Interviewer: The binder covers a surface of strands and loops, bordered by helices, on a nuclear transport factor 2 family protein from Actinomycetes.

The target's sequence is: MADNMHHDKTAGDDRKEFQALLDDWAAAIVANDADRIASFAEPDWELVTPESGPVPLDRFLDAVRSGNLTHSDMTFDVLSVRRHGALTSVVAHGTNHGQWNGAPFRADEWVTEIFVRRDGRWSCALSALTPNTAGRAADV

The starting design, an 81-residue minibinder, is: MSESESVKEFVLKIYREVFREMEEEGVDPFDDEKMFRKVLRKILKAHGLDPEDAEEIERAVLELLEMAESGAVLYMLLFES

How do they meet?

Designer: The binder's first helix, the following loop and its third helix lie along target residues 101 to 106, while its fourth helix reaches target Trp100. All structures and binding outcomes here are computational estimates, based on scoring predicted interfaces, and none has been measured.

Interviewer: Each mutant edits the best binder so far, the incumbent, and is compared with it. What does Phe19 to Leu do?

Designer: It is predicted to be strongly deleterious. Phe19, in the first helix, rests against target Pro104. Aromatic rings stack well on proline, which leucine may fail to imitate, but the mutant cannot be placed reliably.

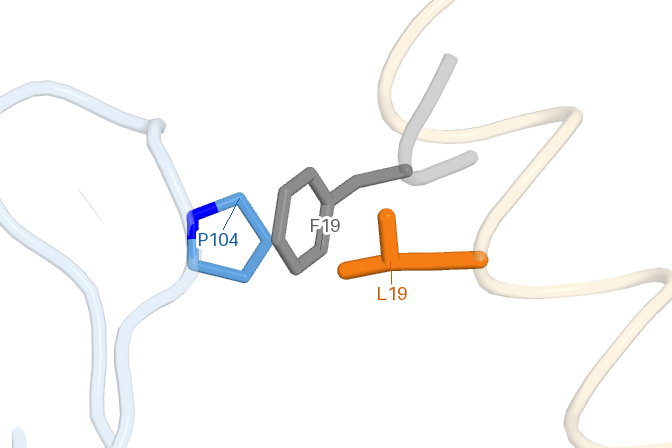
Phe19 to Leu beside target Pro104, with the old side chain gray, the new one orange and the target's residues blue. Dashes in these pictures mark polar contacts in a single prediction; the description keeps to bonds found in a majority of the models.

Interviewer: And Arg16 to Phe with Asp28 to Val?

Designer: That mutant is far inferior by the score. Arg16 hydrogen-bonds to the backbone of target Asn101, and loop residue Asp28 to target His97. Neither replacement side chain can do that, though with no dependable model I cannot divide the blame.

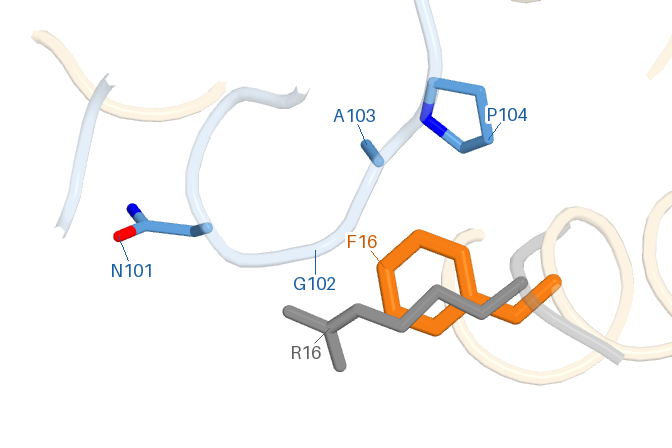
Arg16 to Phe, with target residues Asn101 through Pro104.

Interviewer: What about Ala68 to Met with Leu74 to Phe?

Designer: The pair is predicted to be beneficial and becomes the incumbent. Met68, in the third helix, keeps alanine's packing against target Phe105 and its backbone hydrogen bond with target Arg106. In the fourth helix, Leu74 only grazes target Ser52, whereas Phe74 meets target Leu129. Added hydrophobic contact may explain the gain, but neither edit is isolated.

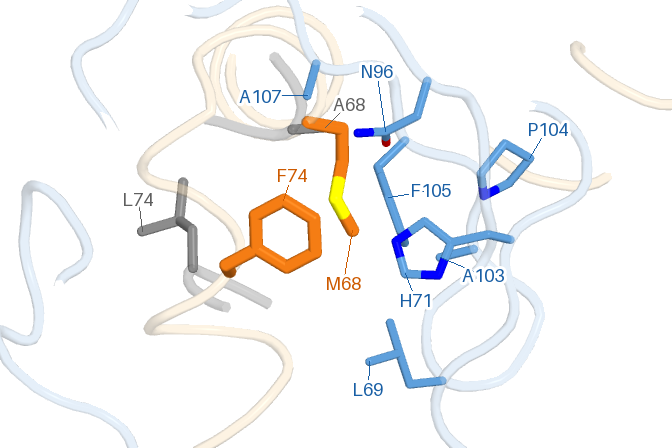
Leu74 to Phe and Ala68 to Met, with target residues including Leu69, Pro104 and Phe105.

Interviewer: From there, Phe74 to Thr?

Designer: It is inferior by the score. Threonine trades target Leu129 for target Thr49, Pro50 and Ser52, and binder Tyr75 and Leu78 lose contacts. The large ring probably helps seat the fourth helix.

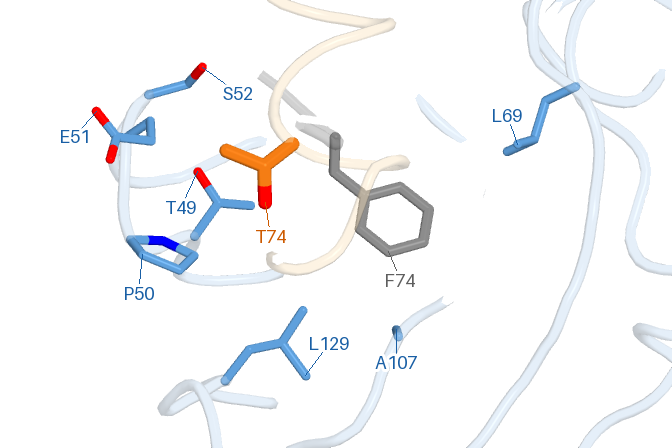
Phe74 to Thr, with target Thr49, Pro50, Ser52 and Leu129.

Interviewer: How does Met76 to Gln fare?

Designer: The edit is predicted to be neutral, so methionine stays. A light touch on target Trp100 becomes a hydrogen bond, and binder Arg16 gains one to the backbone of target Gly102. These may only repay the cost of removing water from polar groups.

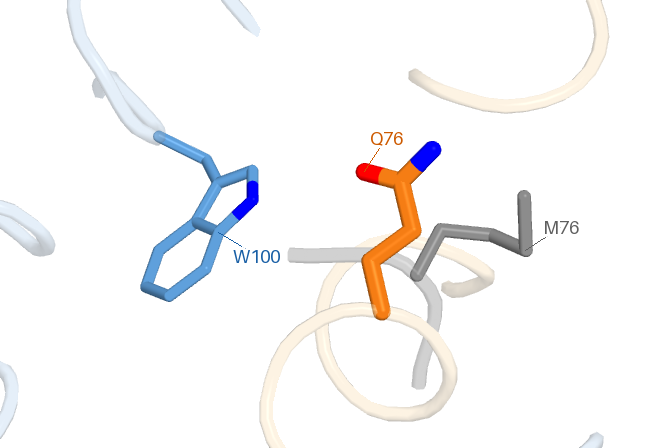
Met76 to Gln beside target Trp100.

Interviewer: What happens with Phe19 to Gln?

Designer: By the score, it is inferior. Glutamine still lies against target Pro104, but binder Leu78 loses its backbone hydrogen bond to target Arg59. Together with the leucine result, this suggests that the proline prefers an aromatic partner.

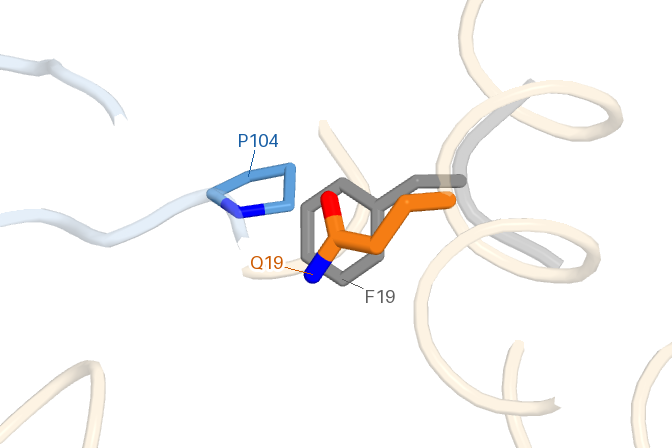
Phe19 to Gln beside target Pro104.

Interviewer: And Tyr15 to Trp, in the same helix?

Designer: A strongly deleterious effect is predicted. Tyr15 packs against target Ala103 and Pro104 and hydrogen-bonds to the proline's backbone. The mutant's placement is uncertain, but tryptophan is bulkier and lacks the hydroxyl, so it may fit poorly.

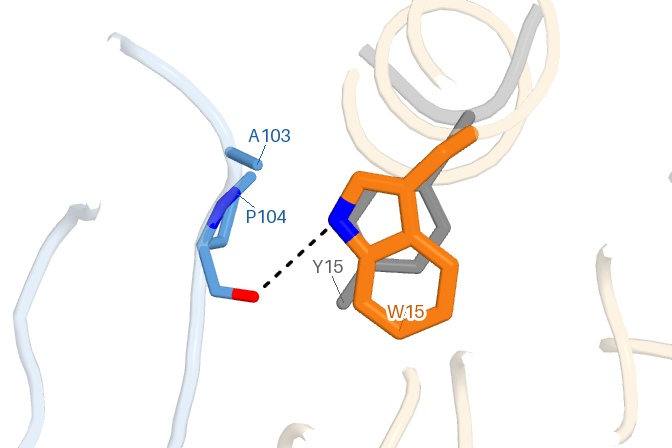
Tyr15 to Trp, with target Ala103 and Pro104.

Interviewer: Next door, Arg16 to Tyr?

Designer: This mutant is inferior by the score. The incumbent's arginine lies along target Gly102 and Ala103, while tyrosine merely brushes target Gln99 and Gly102. A rigid ring may follow this turn less well than a flexible chain.

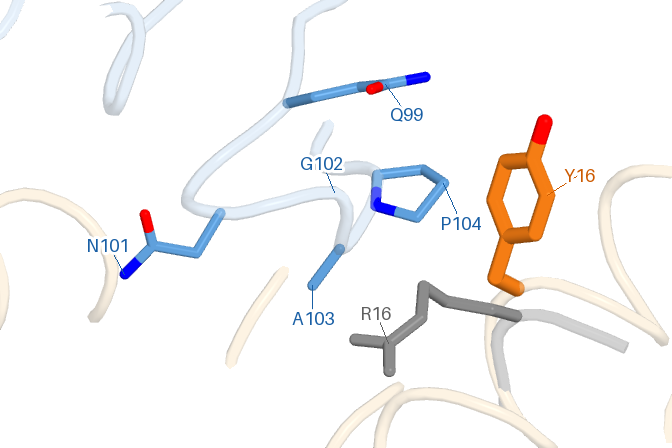
Arg16 to Tyr, with target Gln99, Gly102 and Ala103.

Interviewer: What of Leu12 to Val with Met68 to Trp?

Designer: Together they are predicted to be deleterious. Position 12 hardly reaches target Ala103 either way. Trp68 packs against target Trp100 and Phe105 but gives up the backbone bond with target Arg106. That loss is a plausible cause, although valine could contribute.

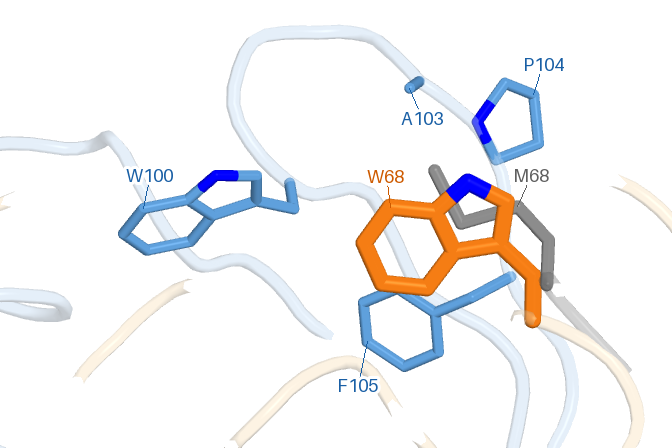
Met68 to Trp, with target Trp100 and Phe105.

Interviewer: And Arg16 to Phe on its own?

Designer: It is far inferior by the score. Packing shifts from target Gly102 and Ala103 to Pro104, and binder Leu78 lets go of target Arg59. Neither aromatic replacement seems to suit this turn.

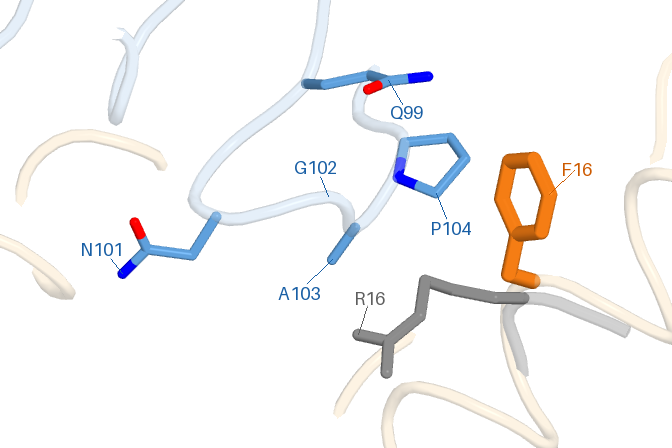
Arg16 to Phe, with target Gly102, Ala103 and Pro104.

Interviewer: How about Phe30 to Leu with Glu69 to Lys?

Designer: The combination is predicted to be highly deleterious. In the loop, Leu30 retains target Phe105 and Arg106 but loses Pro104. Lys69 forfeits glutamate's salt bridge with target Arg106 and puts positive charge near it and target Arg136. Both reduced packing and repulsion could matter.

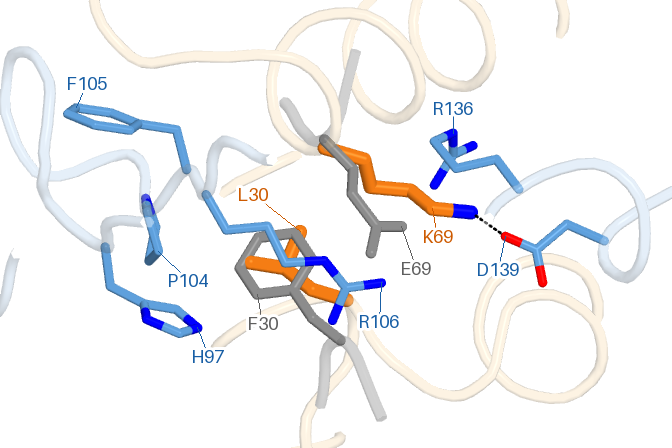
Phe30 to Leu and Glu69 to Lys, with target Pro104, Phe105, Arg106 and Arg136.

Interviewer: Then Glu69 to Asp with Leu77 to Gly?

Designer: That pair is inferior by the score. Aspartate preserves the salt bridge but no longer reaches target Arg136. Glycine removes packing against target Trp100 and may loosen the fourth helix, where Leu78 loses target Val55 and Arg59. Binder Asp28 also loses its salt bridge with target Arg106, so no single cause stands out.

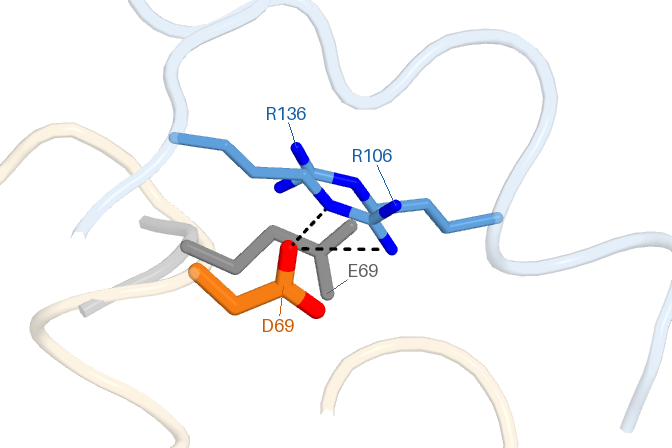
Glu69 to Asp, with target Arg106 and Arg136.

Interviewer: What does Met68 to Ile do?

Designer: It is predicted to be strongly deleterious. Isoleucine still contacts target Phe105, but both its backbone bond and binder Glu69's salt bridge to target Arg106 disappear. Branching close to the backbone may hinder the close approach that alanine and methionine allow.

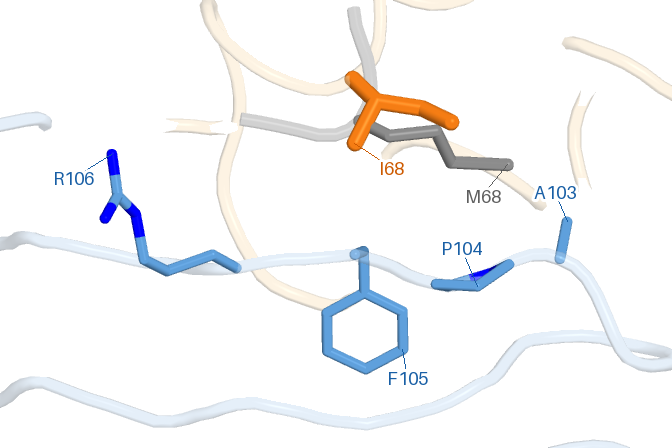
Met68 to Ile, with target residues Ala103 through Arg106.

Interviewer: And Asp28 to His?

Designer: The mutant is far inferior by the score. Aspartate hydrogen-bonds to target His97 and forms a salt bridge with target Arg106, while histidine only skims His97. This spot appears to need a small, negatively charged side chain.

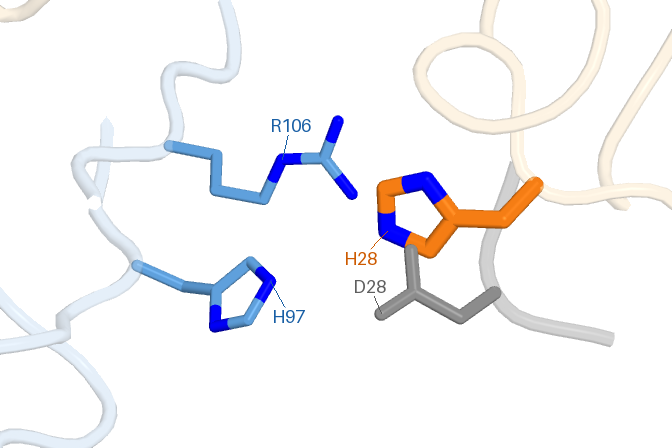
Asp28 to His, with target His97 and Arg106.

Interviewer: What about Leu77 to Pro with Phe79 to Leu?

Designer: They are predicted to be deleterious. Leu79 gains packing against target Val55 and Trp100, but Pro77 leaves that tryptophan, and binder Tyr75 and Leu78 lose contacts. Proline may distort the helix, though its effect is not isolated.

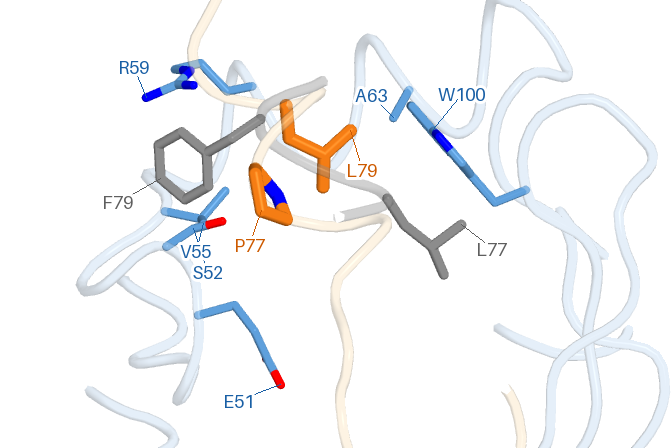
Leu77 to Pro and Phe79 to Leu, with the old binder laid onto the new pose beside target Ser52, Val55, Arg59 and Trp100.

Interviewer: Back in the loop, Phe30 to Tyr?

Designer: By the score, it is greatly inferior. Tyrosine hydrogen-bonds to the target backbone from Pro104 to Arg106, yet stops packing against Pro104. Binder Asp28's salt bridge and Leu78's bond to target Arg59 also vanish. Accommodating the hydroxyl may cost more than the new bonds return.

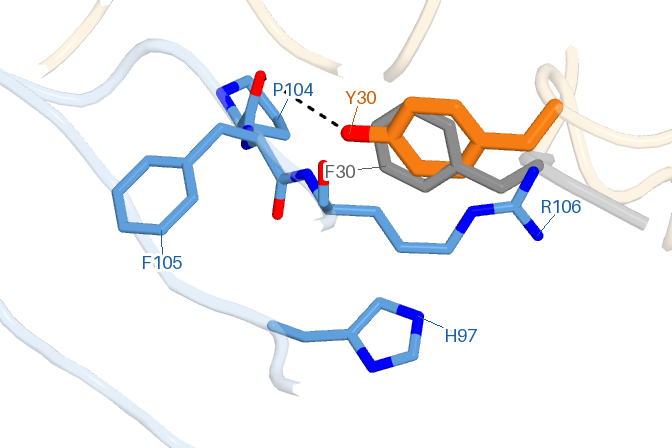
Phe30 to Tyr, with target His97, Pro104, Phe105 and Arg106.

Interviewer: And Tyr15 to Phe with Leu78 to Gln?

Designer: This mutant is predicted to be severely deleterious. Phe15 lacks the hydroxyl for bonding to target Pro104, and Gln78 puts a polar group where leucine meets target Val55. No trustworthy arrangement emerges, and either edit could be responsible.

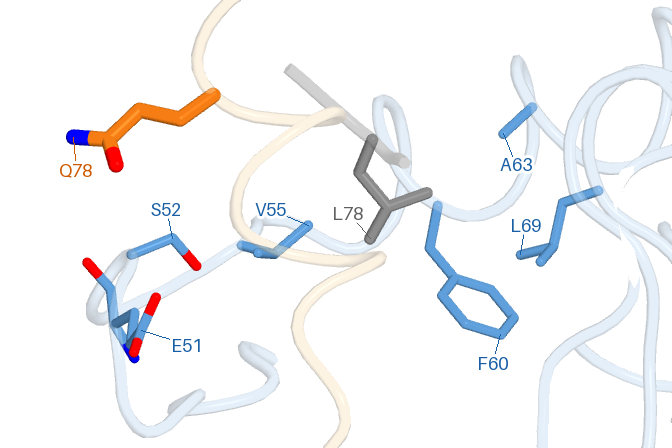
Leu78 to Gln, with the mutant laid onto the earlier design's pose near target Ser52, Val55 and Phe60.

Interviewer: How does Ala72 to Ser with Glu80 to Lys fare?

Designer: It is inferior by the score. Ser72 keeps alanine's contact with target Glu51 and adds a hydrogen bond, while Lys80, near the chain's end, packs more fully against target Trp100. The contacts do not explain the decline.

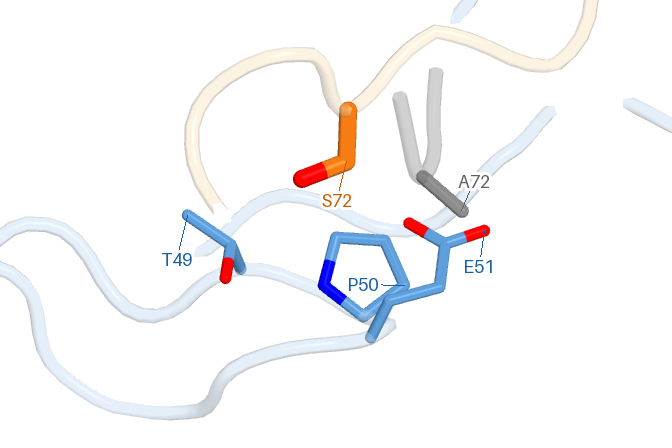
Ala72 to Ser, with target Thr49, Pro50 and Glu51.

Interviewer: What happens with Leu77 to Ile?

Designer: It is far superior by the score and becomes the incumbent. Leucine packs against target Trp100; isoleucine adds target Arg59 and Ala63, and its backbone hydrogen-bonds to that arginine. Binder Met68 gains target Pro104, although Tyr75 stops packing against target Ser52. Since the two side chains are equal in size, shape probably lets the fourth helix settle better.

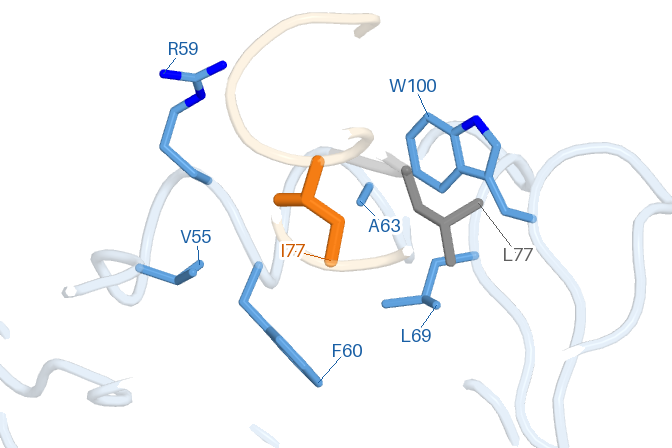
Leu77 to Ile, with the old binder laid onto the new pose beside target Arg59, Ala63 and Trp100.

Interviewer: Which design is best overall?

Designer: The one carrying Ala68 to Met, Leu74 to Phe and Leu77 to Ile. It is far superior to the start by the score, and its interface is predicted with confidence.

Its sequence is: MSESESVKEFVLKIYREVFREMEEEGVDPFDDEKMFRKVLRKILKAHGLDPEDAEEIERAVLELLEMMESGAVFYMILFES

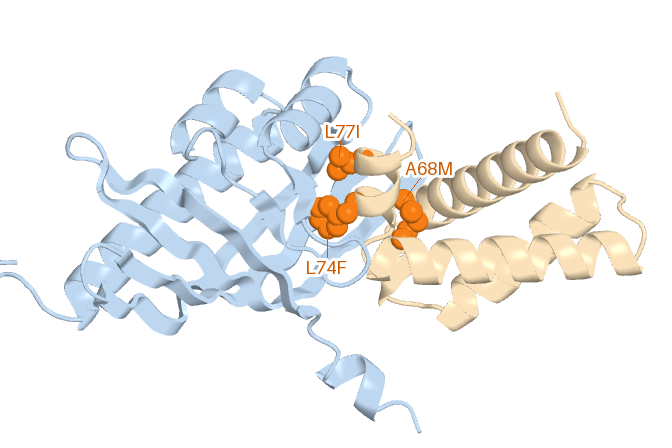
The whole final complex, with the target pale blue, the binder pale orange and side chains that differ from the start as orange spheres.

Interviewer: So what does this target want from a binder?

Designer: The predictions favor aromatic rings around target Pro104, specifically binder Tyr15, Phe19 and Phe30, with flexible Arg16 along the neighbouring turn. They favor acidic binder residues at 28, 31 and 69 around target Arg106, and an unbranched residue such as Met68 that permits backbone pairing with it.

In the fourth helix, they favor hydrophobic side chains: Phe74 against target Leu47, Val55 and Leu129, Ile77 against target Arg59, Ala63 and Trp100, and Leu78 against target Val55.

They disfavor aromatics at binder position 16, losing the ring at 19 or 74, tryptophan at 15, tyrosine at 30, isoleucine at 68, and removing negative charge near target Arg106. Extra hydrogen bonds alone bring no predicted gain, so preserve the packing and backbone pairing first.